# Designing a minibinder against urease subunit gamma

The binding site on bacterial urease subunit gamma mixes greasy and charged groups, so a binder has to cover nonpolar side chains without leaving nearby charges poorly paired. Structures and effects on binding alike came from computational prediction, and none was measured.

Target sequence: MILNPIEKEKLFLFMAGELAKQRKEKGLKLNYPEAAAILSCFILEGAREGKSVATLMKEGKHVLTADDVMEGIPEMLDHIQVEATFPDGTKLVTIHDPIQ

Starting binder, 93 residues: NNFSPKVKKEIKRILDQMKDAAVDLAFKTDDKKAVFGFVDIIMSGGSILEEGKSAAKDYKALRDRKIVLKALRKLSPRAAELYEELKKVVENN

Computed backbone of the complex, before any changes:
């Protein structure tokens, strides 16, 4: 099976997101890439499910709290931007200040 | 001080290649510990790149994954080589 670069990036995000979710479930504070992977996976899965960009931007602010992450991560991760495939096409989703 | 812009670009280049290698590794083997161990190494490298000195646990993780490195040498020489390259760049800067 041959995957293009976009498909490979999405598969990496799924693997990274799965690892990060397991760590969150164990009660570990997440680092920057772990938090980013969970948020990115939320956007990708929500788009596949047919949620609108507006819905993802609103709901994405509630996926992780400051207590879920290591100190300083909410300020470092001041936005997350993901290109996602919706039923009606590919769109760029940006969530500002996703961790509160 | 943290990494120079040139070194940051080199680390990012290595990490991007490691991500590609991680996907290829996931299709080559059923060894979940090796696959997720390598994903974890990549995430540690990303943390070091973005967080700098605050990534103390990630520097330790990058350095101390000998068991994962041994598995990678058997399963994916490319992945092992990229990991060693990342370690050298981080340790030398």
């Amino acid at each position: 099976m041959i995957l293009n670069p976009i498909e490979k990036e999405k598969l990496f995000l799924f693997m990274a997101g799965e690892l990060a979710k397991q760590r969150k479930e164990k009660g570990l504070k997440l680092n920057y890439p772990e938090a980013a992977a969970i948020l990115s996976c939320f956007i990708l899965e929500g788009a596949r499910e047919g949620k609108s960009v507006a819905t993802l931007m609103k709901e994405g602010k509630h996926v992780l709290t400051a207590d879920d992450v290591m100190e300083g991560i909410p300020e470092m991760l001041d936005h997350i931007q993901v290109e996602a495939t919706f039923p009606d096409g590919t769109k760029l989703v940006t969530i500002h200040d996703p961790i509160q | 001080n943290n990494f120079s812009p040139k070194v940051k670009k080199e680390i990012k280049r290595i990490l991007d290649q490691m991500k590609d290698a991680a996907v290829d590794l996931a299709f080559k083997t059923d060894d979940k510990k090796a696959v997720f161990g390598f994903v974890d190494i990549i995430m540690s490298g990303g943390s070091i790149l973005e967080e700098g000195k605050s990534a103390a646990k990630d520097y330790k993780a990058l350095r101390d994954r000998k068991i994962v490195l041994k598995a990678l040498r058997k399963l994916s020489p490319r992945a092992a080589e990229l990991y060693e390259e990342l370690k050298k760049v981080v340790e030398n800067n």

The target's L11, F12, M15, A16 and L19 formed a helical hydrophobic strip, with K8, R23 and E34 nearby and a further patch around Y32, P33 and M76. The starting binder met this surface mainly with its first two helices. All mutations below were in the binder, and each variant was compared with the parent sequence, meaning the best design up to that point.

Variant 1. I67->G was expected to leave affinity about the same. This position in helix 4 had no steady target contact with either residue. Binder M43 lost its packing against target F12, at no evident cost. The starting design remained the parent sequence.

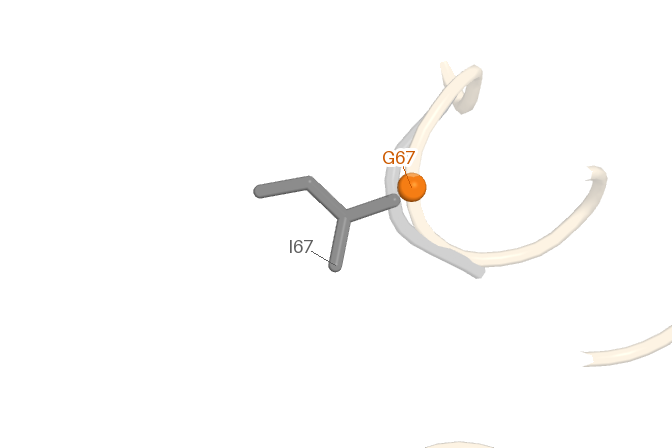
I67->G, with no target residue near enough to draw; in the close-ups, old side chains are gray, new ones orange and target residues blue. Throughout, dashed lines are the polar contacts of just the one model drawn; some don't hold up in repeat predictions, and the text doesn't count them.

Variant 2. F27->D made little difference to predicted affinity and was not kept. The phenylalanine in helix 1 had lain against target M1, L3 and L11, whereas aspartate reached only M1. The ring's contacts near the target's N-terminus therefore seemed dispensable in this background.

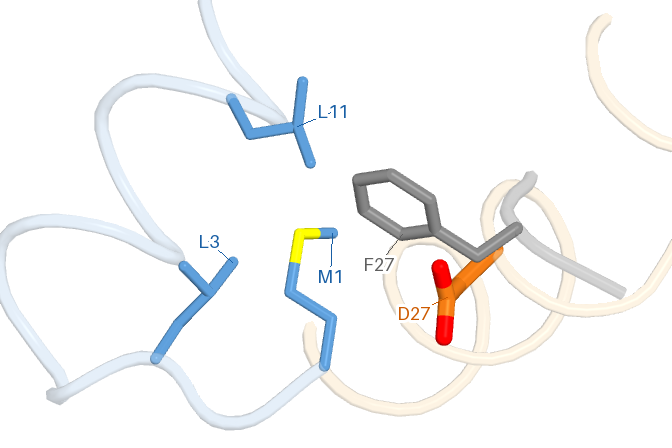
F27->D beside target M1, L3 and L11.

Variant 3. K19->Y was expected to reduce affinity and was dropped. The lysine in helix 1 had packed against target F12. An aromatic ring might seem a natural partner for F12, but the variant could not be placed reliably on the target, leaving no contacts to explain the loss.

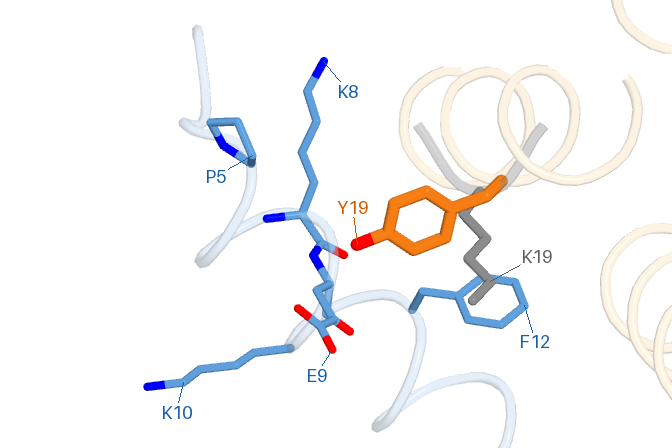
K19->Y with target K8, E9, F12 and their neighbors.

Variant 4. Together, G46->W, S47->V, E51->I and R65->L lowered predicted affinity, and the parent sequence stood. In helix 2, G46 had grazed target P33, S47 had packed on it, and E51 had hydrogen-bonded to the backbone of target Y32. Loop residue R65 had no steady contact. No dependable binding mode emerged. Isoleucine cannot make that side-chain hydrogen bond and tryptophan may have crowded P33, but neither effect was isolated.

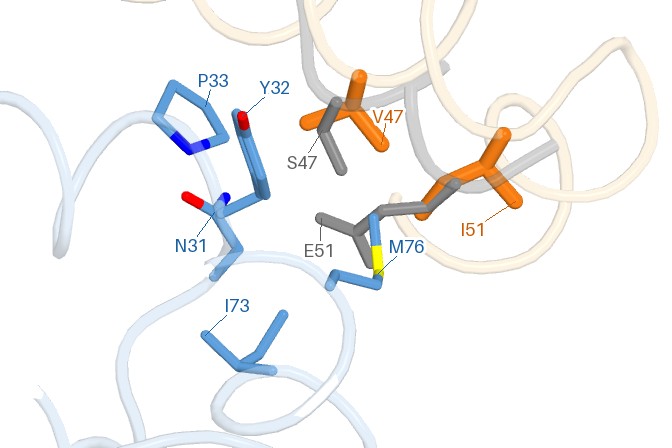
E51->I and S47->V near target N31, Y32, P33 and M76.

Variant 5. E51->Q was expected to enhance affinity, and this variant became the parent sequence. Glutamine preserved the hydrogen bond to the target's Y32 backbone and the packing on Y32 and M76, while also reaching I73. A neutral amide probably suited this largely nonpolar patch because it costs less to remove from water than a carboxylate.

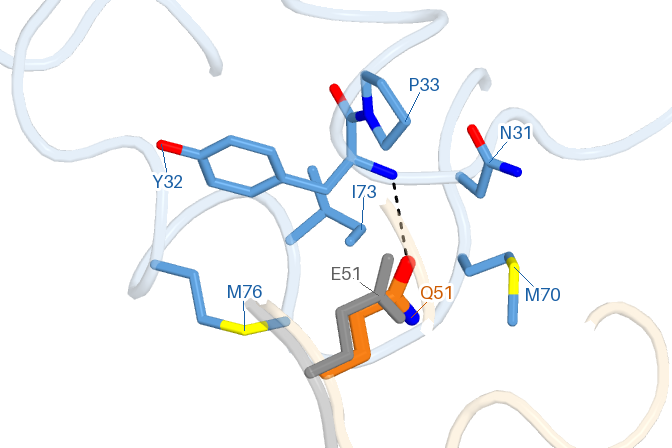
E51->Q among target Y32, P33, I73 and M76.

Variant 6. The combination V23->A, D40->E, S47->D and Q51->E was expected to reduce affinity sharply and was discarded. V23 had sat against target K8, L11 and F12, D40 had formed a salt bridge with target R23, and S47 had touched target N31 and P33. The variant's placement was uncertain. It shortened a central hydrophobic side chain and undid the previous gain while adding another acid nearby, any of which could have contributed.

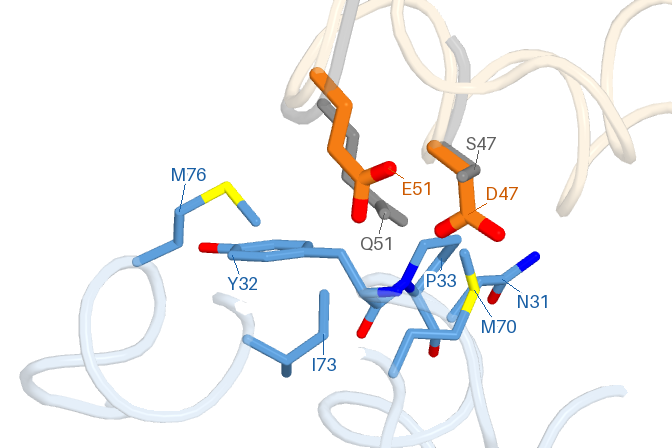
Q51->E and S47->D, laid onto the parent sequence's pose, near target N31, Y32, P33 and M76.

Variant 7. With V39->W, predicted affinity fell steeply, so valine stayed. From helix 2, it had nestled against target F12, M15 and A16 in the middle of the hydrophobic strip. The tryptophan variant had no reliable bound structure, suggesting that the indole was too large for this space.

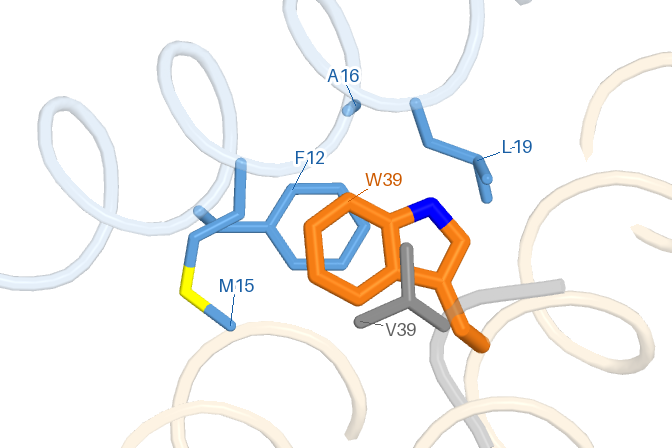
V39->W facing target F12, M15, A16 and L19.

Variant 8. E50->F was expected to have little effect on affinity and was not adopted. Both side chains packed on target Y32 from helix 2. Offering that tyrosine an aromatic partner brought no additional target residue within reach.

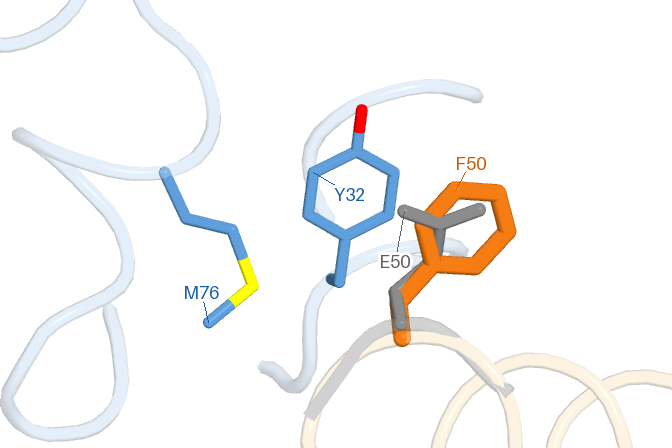
E50->F next to target Y32 and M76.

Variant 9. A26->E, F36->Y, G46->L and I67->E were together expected to enhance affinity greatly, and all four entered the parent sequence. E26 in helix 1 packed on target M15, and L46 on target P33, where alanine and glycine had made only glancing contact. Y36 in helix 2 still lay on M15, and E67 had no steady contact. Binder K19 gained a salt bridge with target E9, while the bridge from binder D24 to target K8 and the packing of binder Q51 on target I73 disappeared. Fuller coverage of M15 and P33 was a plausible cause, though no single mutation could be credited.

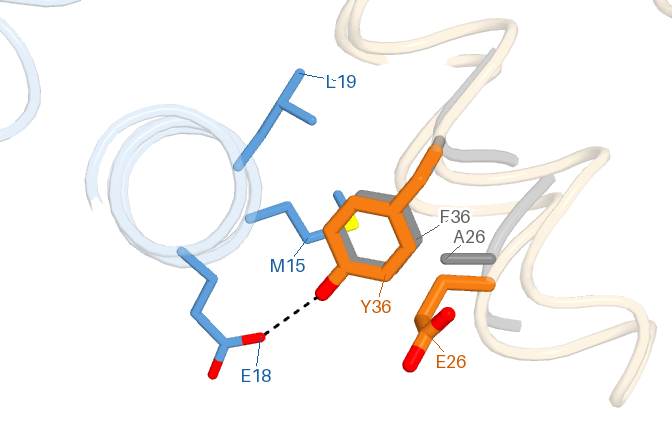
F36->Y and A26->E around target M15, E18 and L19.

Variant 10. P5->K left predicted affinity essentially unchanged and was not retained. Neither residue at the start of helix 1 had steady contact with the target. The salt bridge between binder K19 and target E9 vanished, which suggested that it mattered little to the preceding gain.

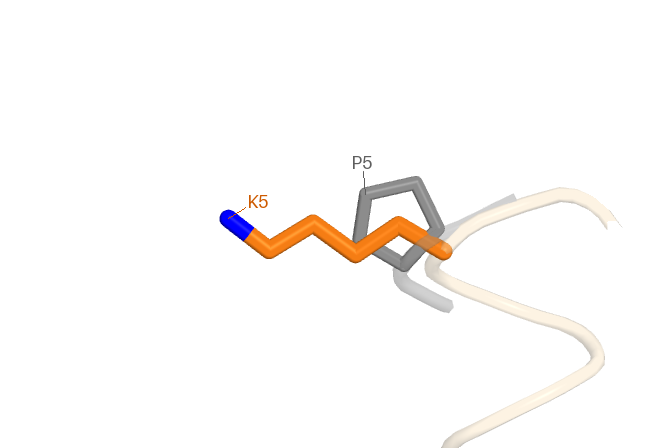
P5->K, with no target residue close enough to be shown.

Variant 11. K19->F, F27->L, Y36->E and L46->V were expected to reduce affinity substantially and were set aside. F19 still touched target F12 but could not pair with E9. L27 contacted target L3 and L11 instead of M1 and L11, and V46 stayed on P33. E36 touched target L19 instead of M15, while binder D40 lost its packing on L19. Replacing the ring on M15 with an acid may have been costly, although the other mutations clouded that reading.

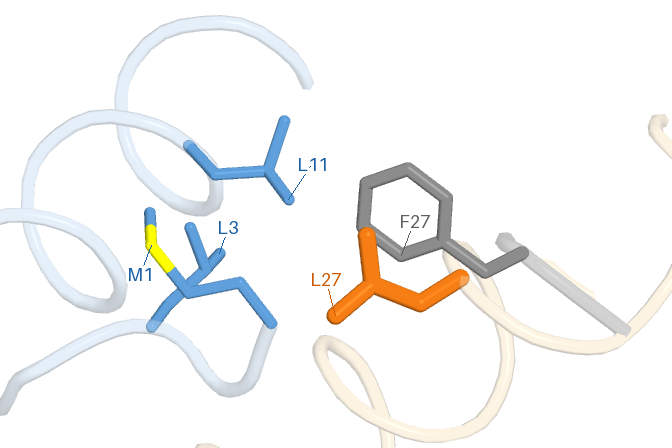
F27->L against target M1, L3 and L11.

Variant 12. Affinity was expected to drop with I42->N, and the parent sequence was kept. Asparagine in helix 2 still touched target F12, but binder M43 no longer did. Since variant 1 had tolerated that same loss at M43, the likelier cause was a polar amide replacing hydrocarbon against the aromatic ring.

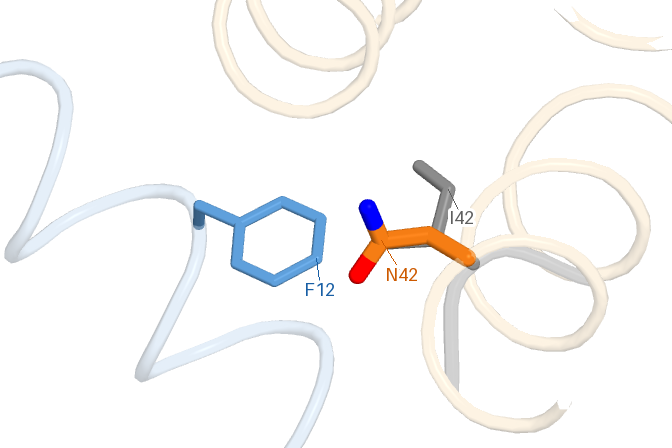
I42->N beside target F12.

Variant 13. D20->E, V23->T, S47->D and E50->D caused a large fall in predicted affinity and were not carried forward. In helix 1, E20 and D24 both gained salt bridges with target K8. T23, D47 and D50 kept their predecessors' partners, but binder Q51 lost its hydrogen bond and its packing on target Y32 and M76. The new ion pairs apparently could not offset that disruption, a more polar residue on the hydrophobic strip, or both.

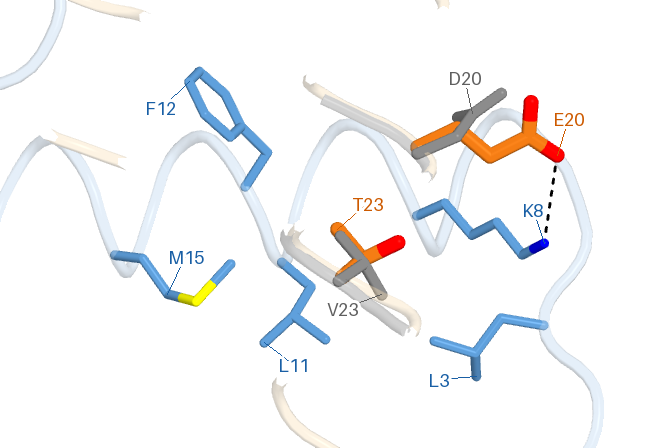
V23->T and D20->E near target K8, L11 and F12.

Variant 14. A marked reduction in affinity was expected from F3->I, E10->R, Y36->F and Q51->L, so none was kept. Positions 3 and 10 had no steady contacts before or after, and F36 remained on target M15. L51 retained target M76 but lost both the packing on Y32 and the hydrogen bond to its backbone, and binder S47 let go of target N31. This pointed to a need for a polar tip at position 51, without isolating it.

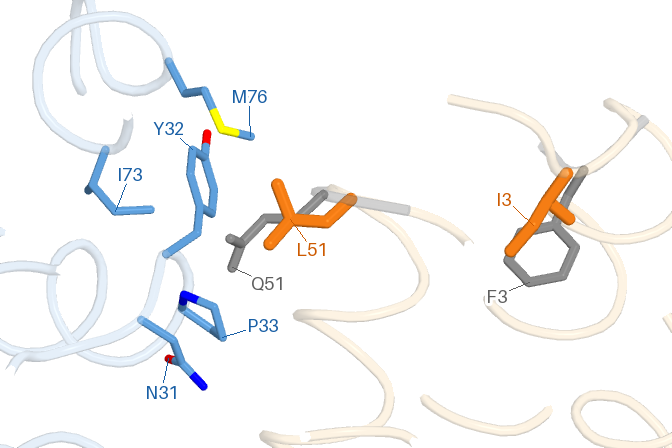
Q51->L and F3->I, with target N31, Y32, P33 and M76 drawn.

Variant 15. E50->K was expected to enhance affinity and gave the new parent sequence. Lysine kept the packing on target Y32 and extended it to M76, with no salt bridge appearing. Because phenylalanine had not helped, simply removing the acid seemed insufficient. Lysine's long, flexible chain, and perhaps its positive charge, was the more likely advantage.

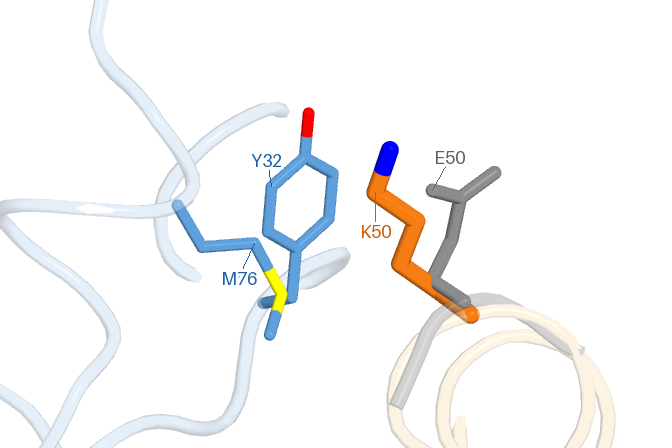
E50->K alongside target Y32 and M76.

Variant 16. No appreciable change in affinity was expected from E26->S, and glutamate was retained. The much shorter serine still packed on target M15, so this contact appeared to need neither glutamate's length nor its charge.

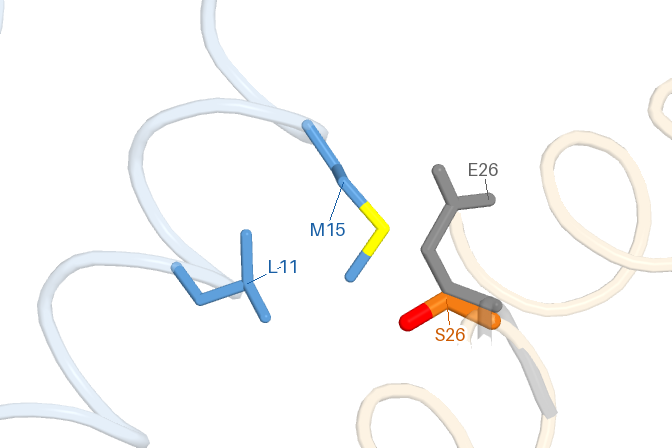
E26->S near target L11 and M15.

Variant 17. V39->F, D40->Y, L46->F and D58->L were expected to reduce affinity severely, leaving the parent sequence in place. The complex could not be modelled with confidence. The mutations put rings where smaller residues had met target F12, L19 and P33. They also removed the acids that had paired with target R23 and, from helix 3, hydrogen-bonded to target N31. Crowding at position 39 would agree with variant 7, but was only one candidate.

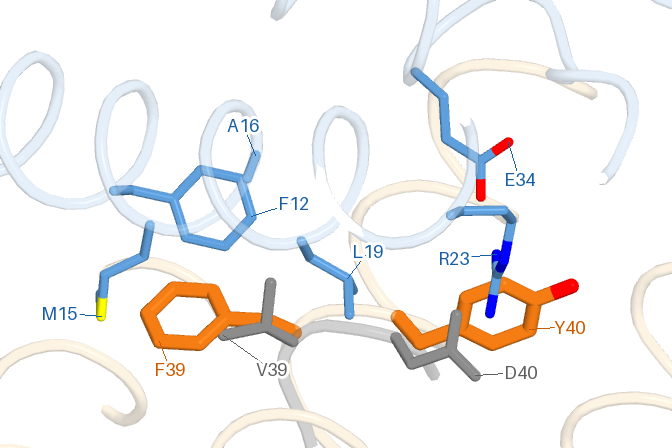
V39->F and D40->Y, overlaid on the parent sequence's pose, with target F12, M15, A16, L19, R23 and E34.

Variant 18. Q51->Y alone greatly weakened predicted affinity and was rejected. Tyrosine still packed on target Y32 and M76 but lacked the backbone hydrogen bond. Binder S47 and D58 lost target N31, and binder A22 lost target F12, although binder D20 gained packing on target K8. The bulky ring probably shifted the binder while giving up a polar anchor.

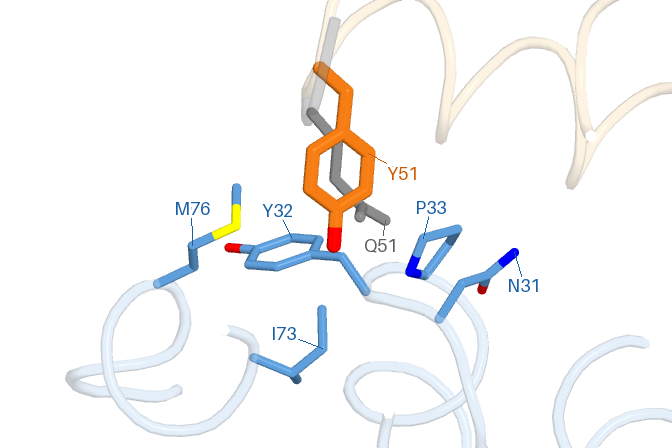
Q51->Y among target N31, Y32, P33 and M76.

Variant 19. For V23->L, F27->R, L46->K and D58->R, the expectation was a much reduced affinity, and the parent sequence was unchanged. No trustworthy arrangement of the complex was found. Positive charges replaced side chains that had covered target M1, L3, L11 and P33 or bonded to N31, and leucine added bulk against F12. Their separate effects could not be told apart.

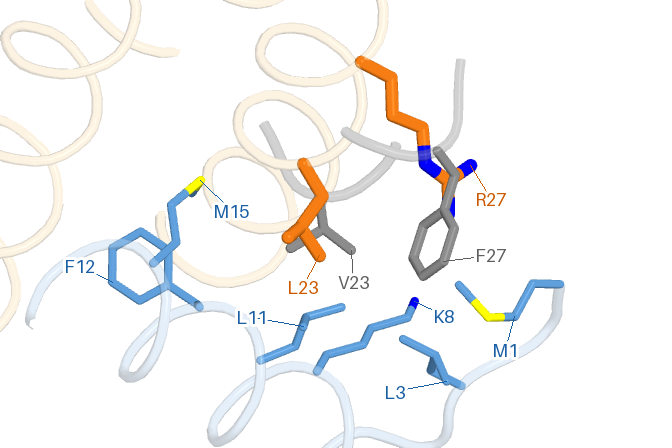
V23->L and F27->R facing target M1, L3, K8, L11 and F12.

The best design overall was variant 15, which carried A26->E, F36->Y, G46->L, E50->K, E51->Q and I67->E. Its interface was confidently modelled, and it was expected to have far higher affinity than the starting binder.

Final sequence: NNFSPKVKKEIKRILDQMKDAAVDLEFKTDDKKAVYGFVDIIMSGLSILKQGKSAAKDYKALRDRKEVLKALRKLSPRAAELYEELKKVVENN

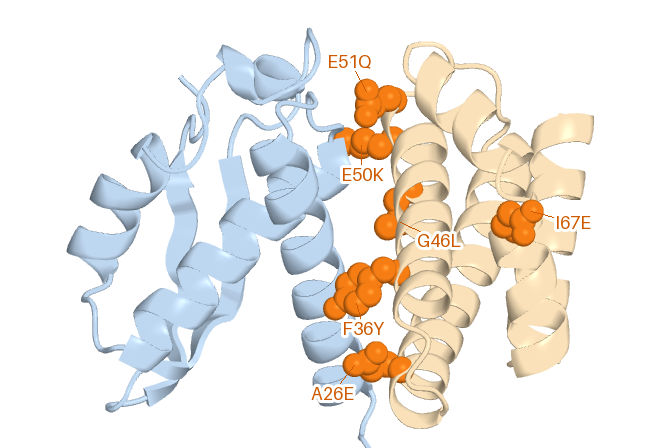
The final complex, with the target pale blue, the binder pale orange and the side chains that differ from the start as orange spheres.

The predictions favored compact hydrophobic side chains against the target's strip around F12. Binder V39 and I42 had the clearest support, since tryptophan at 39 and asparagine at 42 each lowered predicted affinity alone. Binder V23 and M43 completed that packing, and K19 was preferred to tyrosine. Binder Y36 on target M15 and L46 on target P33 belonged to the largest gain, though only as part of a group.

Around target Y32 and M76, the predictions favored long side chains with polar ends: glutamine at binder position 51 to hydrogen-bond to the backbone, and lysine at 50 to span both residues. The best design also kept binder acids D20 and D24 by target K8, D40 by R23 and D58 by N31, none of them tested singly. Binder positions 5, 26, 27 and 67 tolerated the single mutations tried. The changes to avoid were large rings at 39 or 51, a polar residue at 42, and trading the Y32 backbone hydrogen bond for hydrophobic bulk or peripheral salt bridges.